# Substitutions in a minibinder against an ArsR family regulator

The target was a bacterial ArsR family transcriptional regulator.

Target sequence: MVNQYEDNLNEIFHALSDPTRREIVYMMAQKERTVSELAEPFDMSLAAISKHIKVLERANLVERNVRGRTHICRLNAASLSQVSEWLRFYERFWSNRFDPLEKELIKAQKKEH

Starting binder sequence: SLFRRFQRLIRRFLELEARADGNDPADMARLAEVMDQMREVKAAMFGEDSGIGQALAAMMKASGLEEEFESFRAVRRQ

Co-folded model of the target and the binder:
Amino acid sequence: MVNQYEDNLNEIFHALSDPTRREIVYMMAQKERTVSELAEPFDMSLAAISKHIKVLERANLVERNVRGRTHICRLNAASLSQVSEWLRFYERFWSNRFDPLEKELIKAQKKEH
Amino acid sequence: SLFRRFQRLIRRFLELEARADGNDPADMARLAEVMDQMREVKAAMFGEDSGIGQALAAMMKASGLEEEFESFRAVRRQ
Repeated sequence: MVNQYEDNLNEIFHALSDPTRREIVYMMAQKERTVSELAEPFDMSLAAISKHIKVLERANLVERNVRGRTHICRLNAASLSQVSEWLRFYERFWSNRFDPLEKELIKAQKKEH
Repeated sequence: SLFRRFQRLIRRFLELEARADGNDPADMARLAEVMDQMREVKAAMFGEDSGIGQALAAMMKASGLEEEFESFRAVRRQ
């Protein structure tokens, strides 16, 4: 269970490592979009954009709703909740354990001088 | 990947912290080294200039989760 949770988060961060996929995400953050709308600002084929969208879907960042022949893409809130939960845990770890220890290490270094 | 490296560093930090003797310079040096590495990876993942961090911020804002992410991403001005 812990490994699957970490594997999903790893896929999300990997999917966002590509600048084209980040721009696609920015567009969907404004509103849901068709695949044609997502492809419009890029100088690349519709097939190439569709490949990027599939990577985002595989990471569960994007979900697709089919209405007739139109494919509408939107952000997946459930996956973002997982990221938010991890960030909340990590922030508490950082403020409660990391930062206090860093302050003690800096004090120790100053005493040596 | 950055995320997997970050998770391994967190685990290493917790192991070292649990066993460290505050009076042992070698223990403190190992902690300091891991903490430096954690700081570097955090900046690469979530720093103000991180493309990944900017994309996450946009998605979190769109999903109503921006308060938690903005608190996390705010780099302490030390």

All structures and binding effects here are model predictions, and experiments might show otherwise.

## Trial 1: Ile10Leu and Ile52Tyr

When Ile10Leu and Ile52Tyr were introduced, the predicted complex was about as tight as with the template (the best design so far, initially the starting binder). Leu10 kept target Phe93 but lost Tyr90. Tyr52 gave up target Leu16 and Ser17 while adding a hydrogen bond to the backbone of target Phe13. Neither substitution was kept.

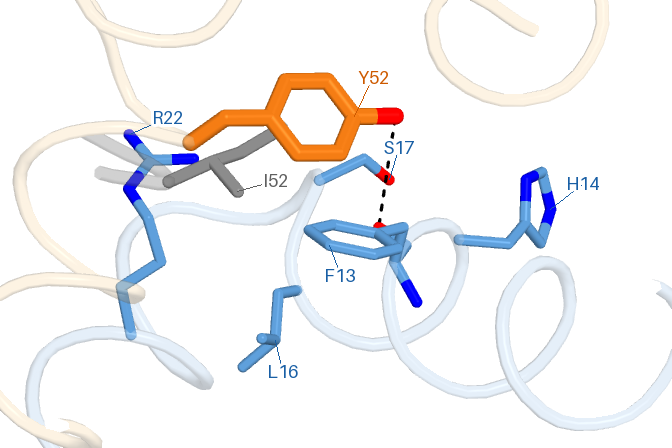
Ile52Tyr, with the old side chain gray, the new one orange, and target Phe13, His14, Leu16, Ser17 and Arg22 blue. The close-ups each come from a single predicted structure, whose polar contacts are dashed; some don't hold up in repeat predictions, and the text doesn't count them.

## Trial 2: Phe13Tyr and Arg76Gln

Phe13Tyr with Arg76Gln amounted to a neutral change in predicted binding and was not adopted. Binder Tyr13 still lay against target Phe93 and Leu101, adding Phe98 and a hydrogen bond to the Arg97 backbone. Uncharged Gln76 lost the salt bridge to target Asp99.

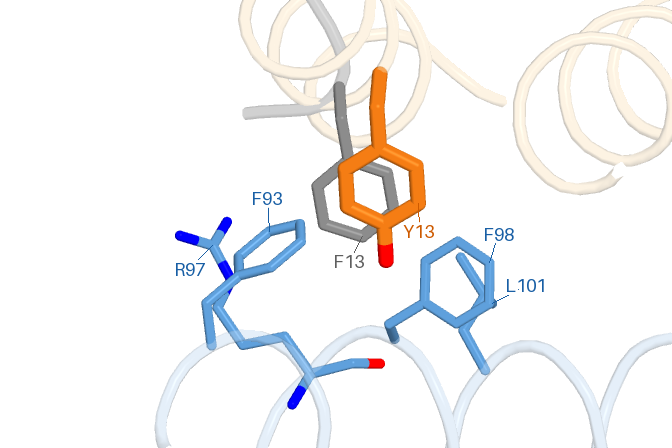
Binder Phe13Tyr with target Phe93, Arg97, Phe98 and Leu101.

## Trial 3: Leu14Gln and Ala32Glu

Leu14Gln with Ala32Glu was likely neutral for binding relative to the template, which was retained. Polar Gln14 only grazed target Phe93, where leucine had packed. Glu32 reached further than alanine, meeting target Leu105 and hydrogen bonding to Gln109, so loss and gain may have cancelled.

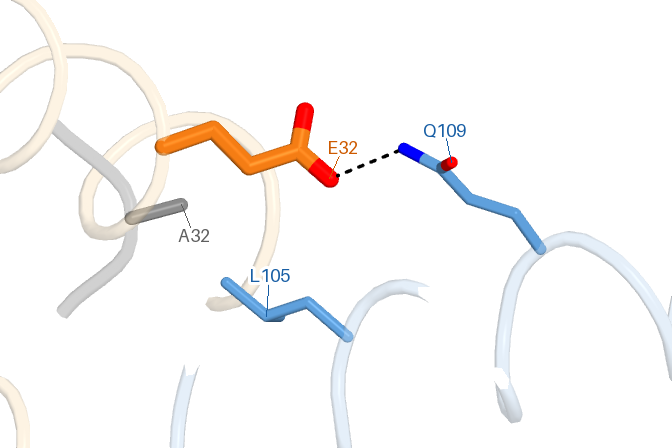
Ala32Glu with target Leu105 and Gln109.

## Trial 4: Arg76Lys

Arg76Lys was a probable wash for binding and was set aside. Lysine preserved the positive charge but not the salt bridge to target Asp99, suggesting that this bridge contributed little.

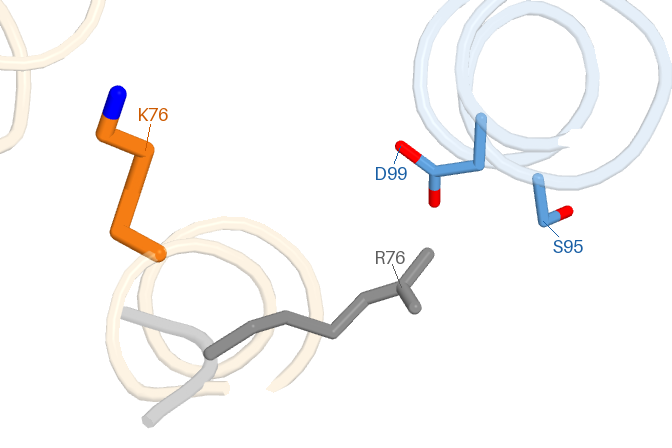
Arg76Lys with target Ser95 and Asp99.

## Trial 5: Arg11Phe and Arg39Lys

Following Arg11Phe and Arg39Lys, predicted binding was essentially unaltered, and the template stood. Arg11 had only brushed target Glu6, and Phe11 found no stable partner. Lys39 preserved arginine's salt bridge to target Glu102 and its packing against Phe98, and added Trp94.

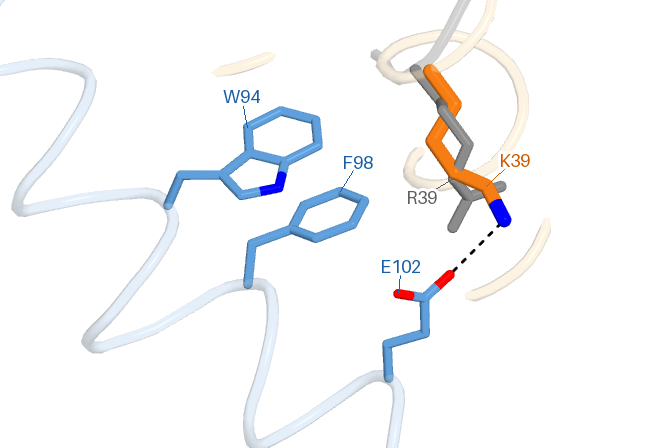
Arg39Lys with target Trp94, Phe98 and Glu102.

## Trial 6: Phe6Leu

When Phe6Leu was introduced, the predicted complex was tighter, and this variant became the template. Leucine met the same target residues as phenylalanine, Trp86 and Tyr90, while binder Ile52 and Leu56 lost touch with target Leu16. A smaller aliphatic side chain may fit those rings more comfortably, but the contacts did not explain the gain.

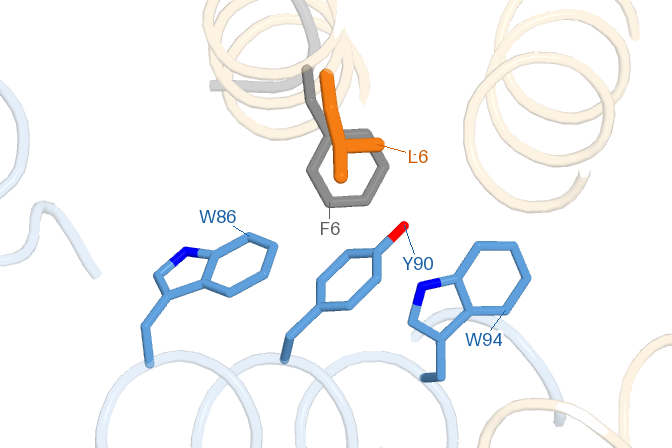
Phe6Leu with target Trp86, Tyr90 and Trp94.

## Trial 7: Met59Phe

Met59Phe counted as neutral for modelled binding and was not kept. The ring retained target Val25, Leu61 and Leu80 and exchanged Val83 for Leu75 and Asn76. This largely hydrophobic patch appeared to accept either large nonpolar side chain.

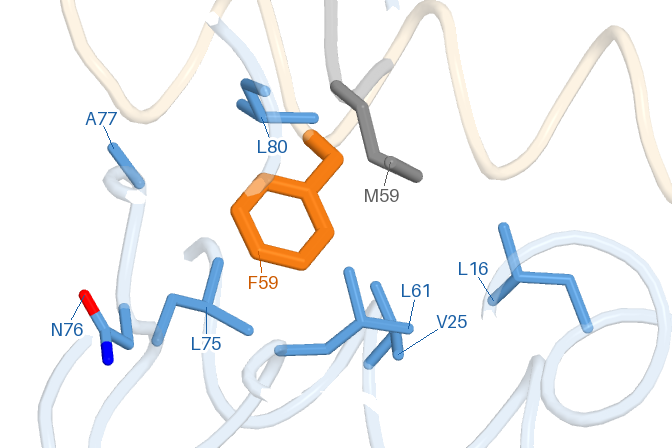
Met59Phe with target Leu16, Val25, Leu61, Leu75, Asn76, Ala77 and Leu80.

## Trial 8: Ala55Val and Arg76Leu

Ala55Val with Arg76Leu was likely beneficial for binding relative to the template, and both were carried forward. Val55 extended alanine's contact with target Arg22 to Val25 and Tyr26. Arg76 had no stable partner in this template, whereas Leu76 rested against target Leu87 and Tyr90. Added nonpolar packing plausibly helped, although the two contributions could not be separated.

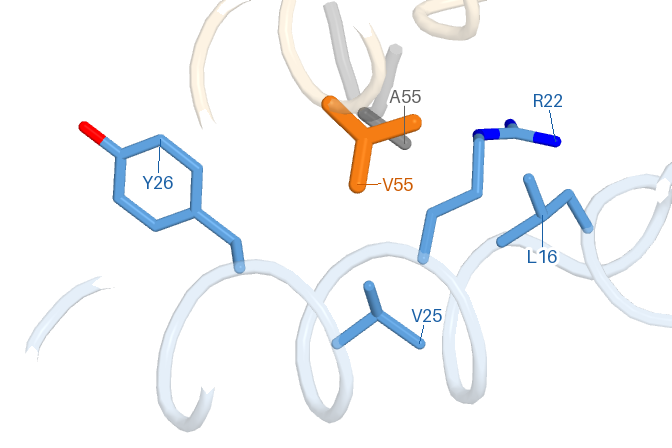
Ala55Val with target Leu16, Arg22, Val25 and Tyr26.

## Trial 9: Lys42Asn

Lys42Asn was a probable impairment to binding, and a large one, so it was rejected. Lysine's long side chain had lain against target Trp94. The shorter asparagine held no lasting contact, and the binder adopted a different pose.

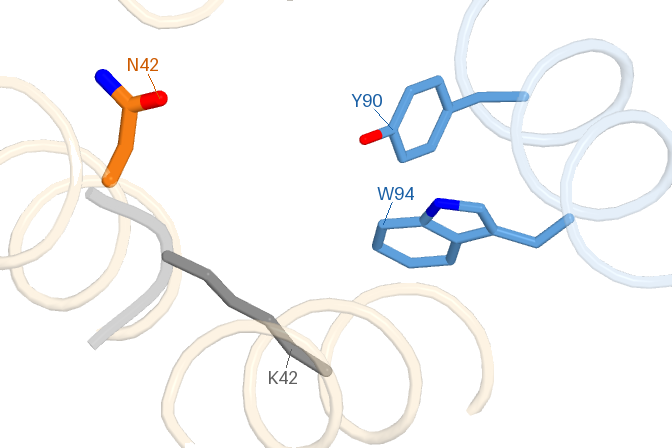
Lys42Asn with target Tyr90 and Trp94.

## Trial 10: Lys42Asn and Ser63Ala

Following Lys42Asn and Ser63Ala, predicted binding was greatly enhanced, and both entered the template. Here Asn42 retained target Trp94 and both packed against and hydrogen bonded to Tyr90. Binder Met38 also gained these two target residues. Ala63, like serine, touched target Leu80.

Only Ser63Ala distinguished this variant from the previous one. Alanine favors helices and suits a leucine neighbor, so it may have stabilized a pose that Asn42 could use, but it was not tested without Asn42.

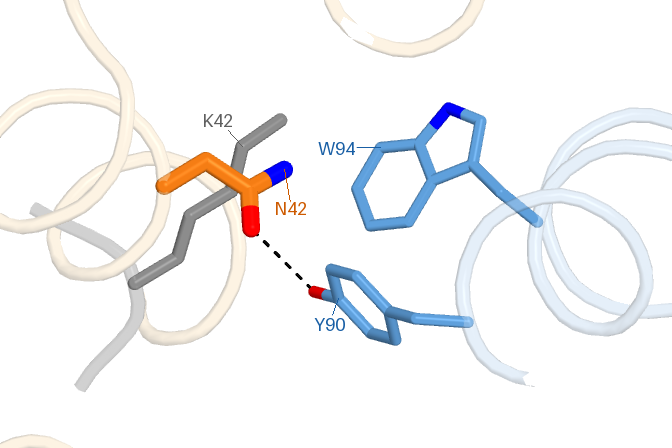
Lys42Asn with target Tyr90 and Trp94.

## Trial 11: Arg4Met and Phe13Asn

When Arg4Met and Phe13Asn were introduced, the modelled complex was about as tight as before, and neither was kept. Met4 lost the salt bridge to target Asp7. Asn13 kept target Phe93 and hydrogen bonded to Arg97, but no longer reached Phe98 or Leu101. New packing by binder Ile10 and Met35 may have compensated.

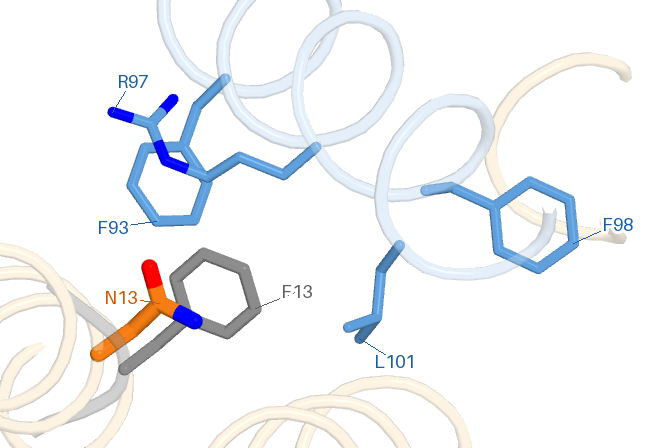
Binder Phe13Asn with target Phe93, Arg97, Phe98 and Leu101.

## Trial 12: Ile10Met

Ile10Met represented a neutral change in predicted binding, leaving the template in place. Methionine added target Phe89 to isoleucine's partners, Tyr90 and Phe93, while binder Met38 lost target Tyr90. Packing seemed merely to be redistributed.

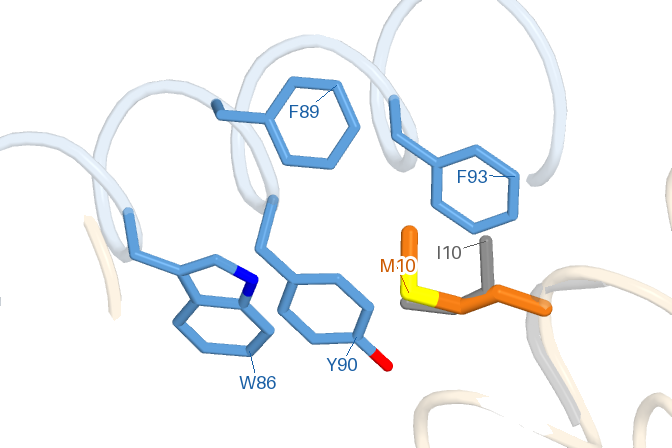
Ile10Met with target Trp86, Phe89, Tyr90 and Phe93.

## Trial 13: Gln7Arg and Val55Glu

Gln7Arg with Val55Glu was likely detrimental to binding relative to the template and was dropped. Arg7 lost glutamine's hydrogen bond to target Trp86. Glu55 hydrogen bonded to the backbone of target Tyr26 but lost Leu16 and Val25. The missing bond, a charge beside a nonpolar patch, or both could have been responsible.

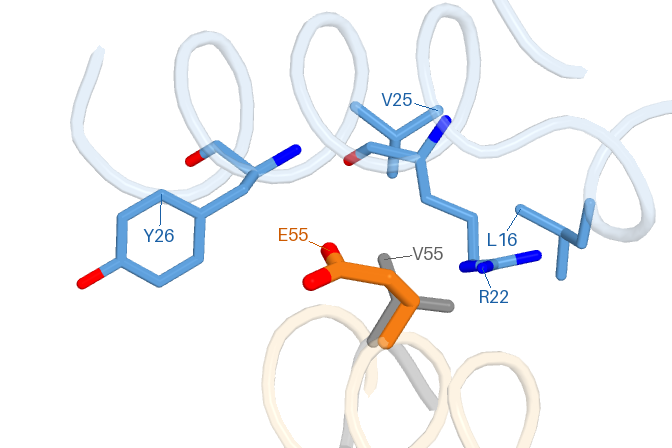
Val55Glu with target Leu16, Arg22, Val25 and Tyr26.

## Trial 14: Leu31Ala and Phe69Ile

Leu31Ala with Phe69Ile was predicted to be a severe impairment and was discarded. Leu31 had packed against target Leu101, and Phe69 against target Leu87. Both contacts disappeared as the binder shifted, with Ile69 only skimming target Phe89. Either smaller side chain may have removed support for the pose.

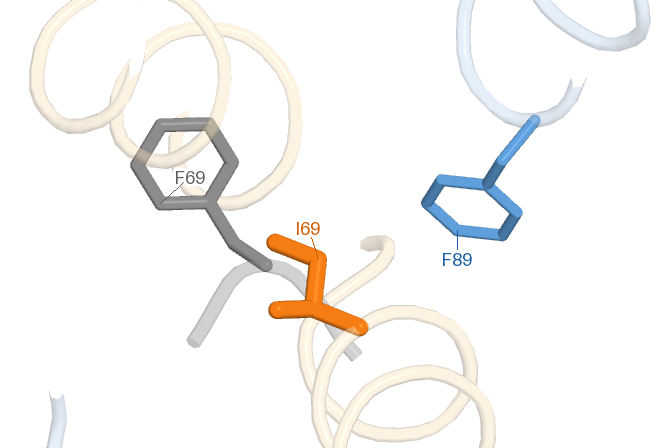
Phe69Ile with target Phe89, the old binder overlaid on the new pose.

## Trial 15: Phe3Ala and Leu14Ile

Following Phe3Ala and Leu14Ile, computed binding was about the same, and the template was retained. Ala3 kept target Phe13 but lost Leu9, Asn10 and Trp86, while Ile14 traded target Phe93 for Arg97. The contacts did not explain why removing so much packing was tolerated.

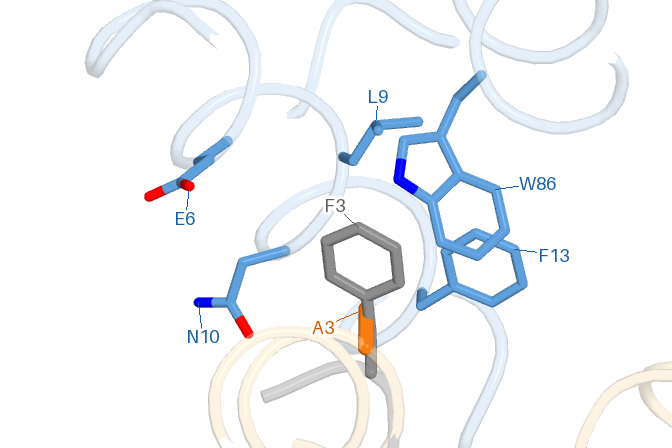
Phe3Ala with target Glu6, Leu9, Asn10, Phe13 and Trp86.

## Trial 16: Leu31Ile and Ala62Val

When Leu31Ile and Ala62Val were introduced, the predicted complex was far weaker, and both were rejected. The binder moved, so that position 31 left target Leu101 and position 62 went from target Ala29 to Leu101 and Glu104. Both new side chains branch close to the backbone, which may have fitted poorly at either helical site.

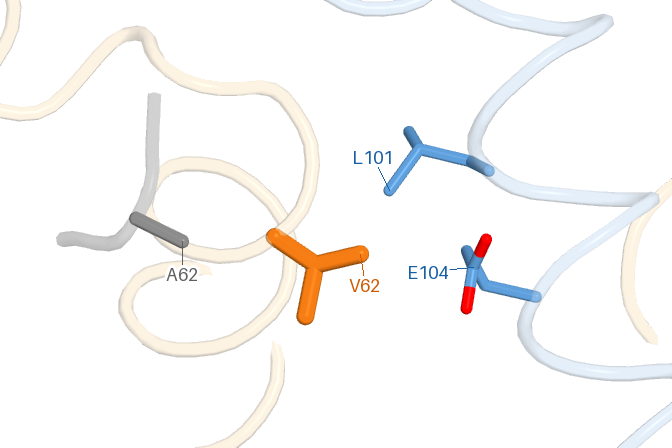
Ala62Val with target Leu101 and Glu104, the old binder overlaid on the new pose.

## Trial 17: Leu56Thr and Gln78Ser

Leu56Thr with Gln78Ser amounted to a large downgrade in predicted binding and was not kept. Leu56 had rested on target Phe13, whereas Thr56 met target Trp86 and Tyr90 in a different binding orientation. Ser78 lost only a glancing contact with target Asp99, making position 56 the likelier, though unproven, cause.

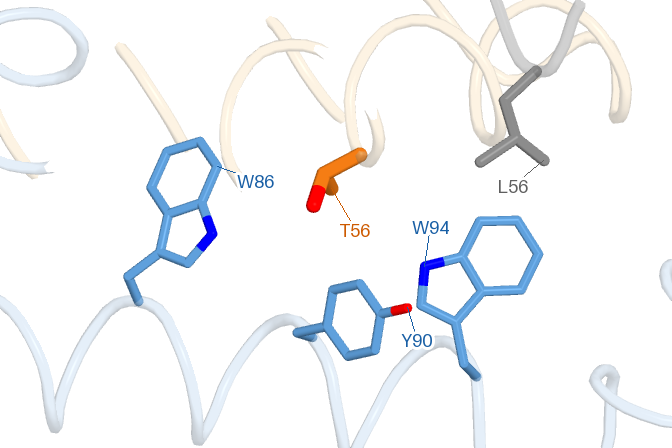
Leu56Thr with target Trp86, Tyr90 and Trp94, the old binder overlaid on the new pose.

## Trial 18: Leu56Asn

Leu56Asn was predicted to be strongly detrimental to binding relative to the template, which was retained. Position 56 left target Phe13 for Tyr90 as the binder shifted, and binder Met38 and Asn42 lost packing against that tyrosine. Together with the threonine result, this suggested that target Phe13 needs a hydrophobic partner here.

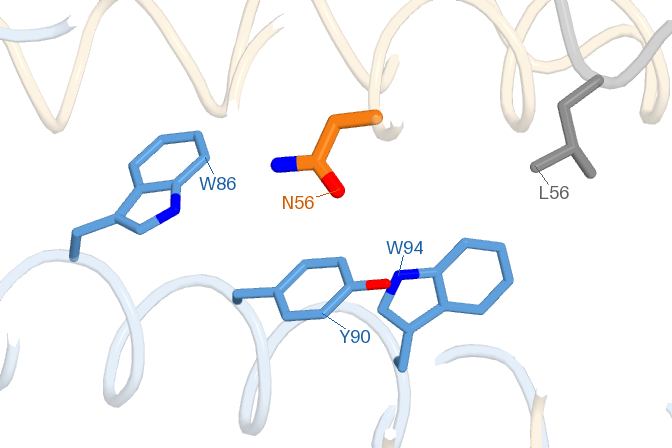
Leu56Asn with target Trp86, Tyr90 and Trp94, the old binder overlaid on the new pose.

## Best design and target preferences

The best design was the trial 10 variant, carrying Phe6Leu, Lys42Asn, Ala55Val, Ser63Ala and Arg76Leu. It was predicted to bind far better than the starting binder, with a confidently modelled interface.

Final binder sequence: SLFRRLQRLIRRFLELEARADGNDPADMARLAEVMDQMREVNAAMFGEDSGIGQVLAAMMKAAGLEEEFESFRAVLRQ

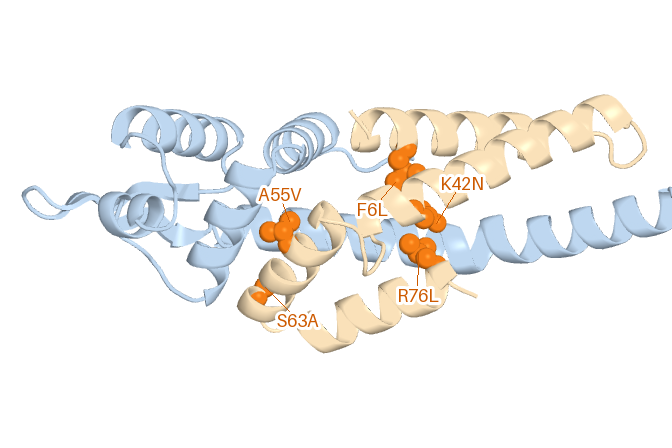
The final complex, with the target pale blue, the binder pale orange and the substituted side chains as orange spheres.

The predictions favored a mostly hydrophobic binder face. Binder Leu6, Ile10, Met38, Phe46, Phe72 and Leu76 covered the target surface formed by Trp86, Leu87, Tyr90, Phe93 and Trp94, with leucine preferred to phenylalanine at position 6. Asn42 supplied a hydrogen bond within this surface, but was favored only alongside Ala63. On the binder's third helix, the favored arrangement placed Leu56 against target Phe13, with valine at 55 and a large nonpolar residue at 59 near target Val25.

The salt bridges to target Asp7 and Asp99 appeared dispensable, and binder positions 3, 10, 13 and 14 tolerated the changes tried. The predictions argued against polar residues at 56 and against Asn42 with Ser63. They also disfavored three pairs whose members were not tested separately: charges at 7 and 55, smaller side chains at 31 and 69, and β-branched residues at 31 and 62.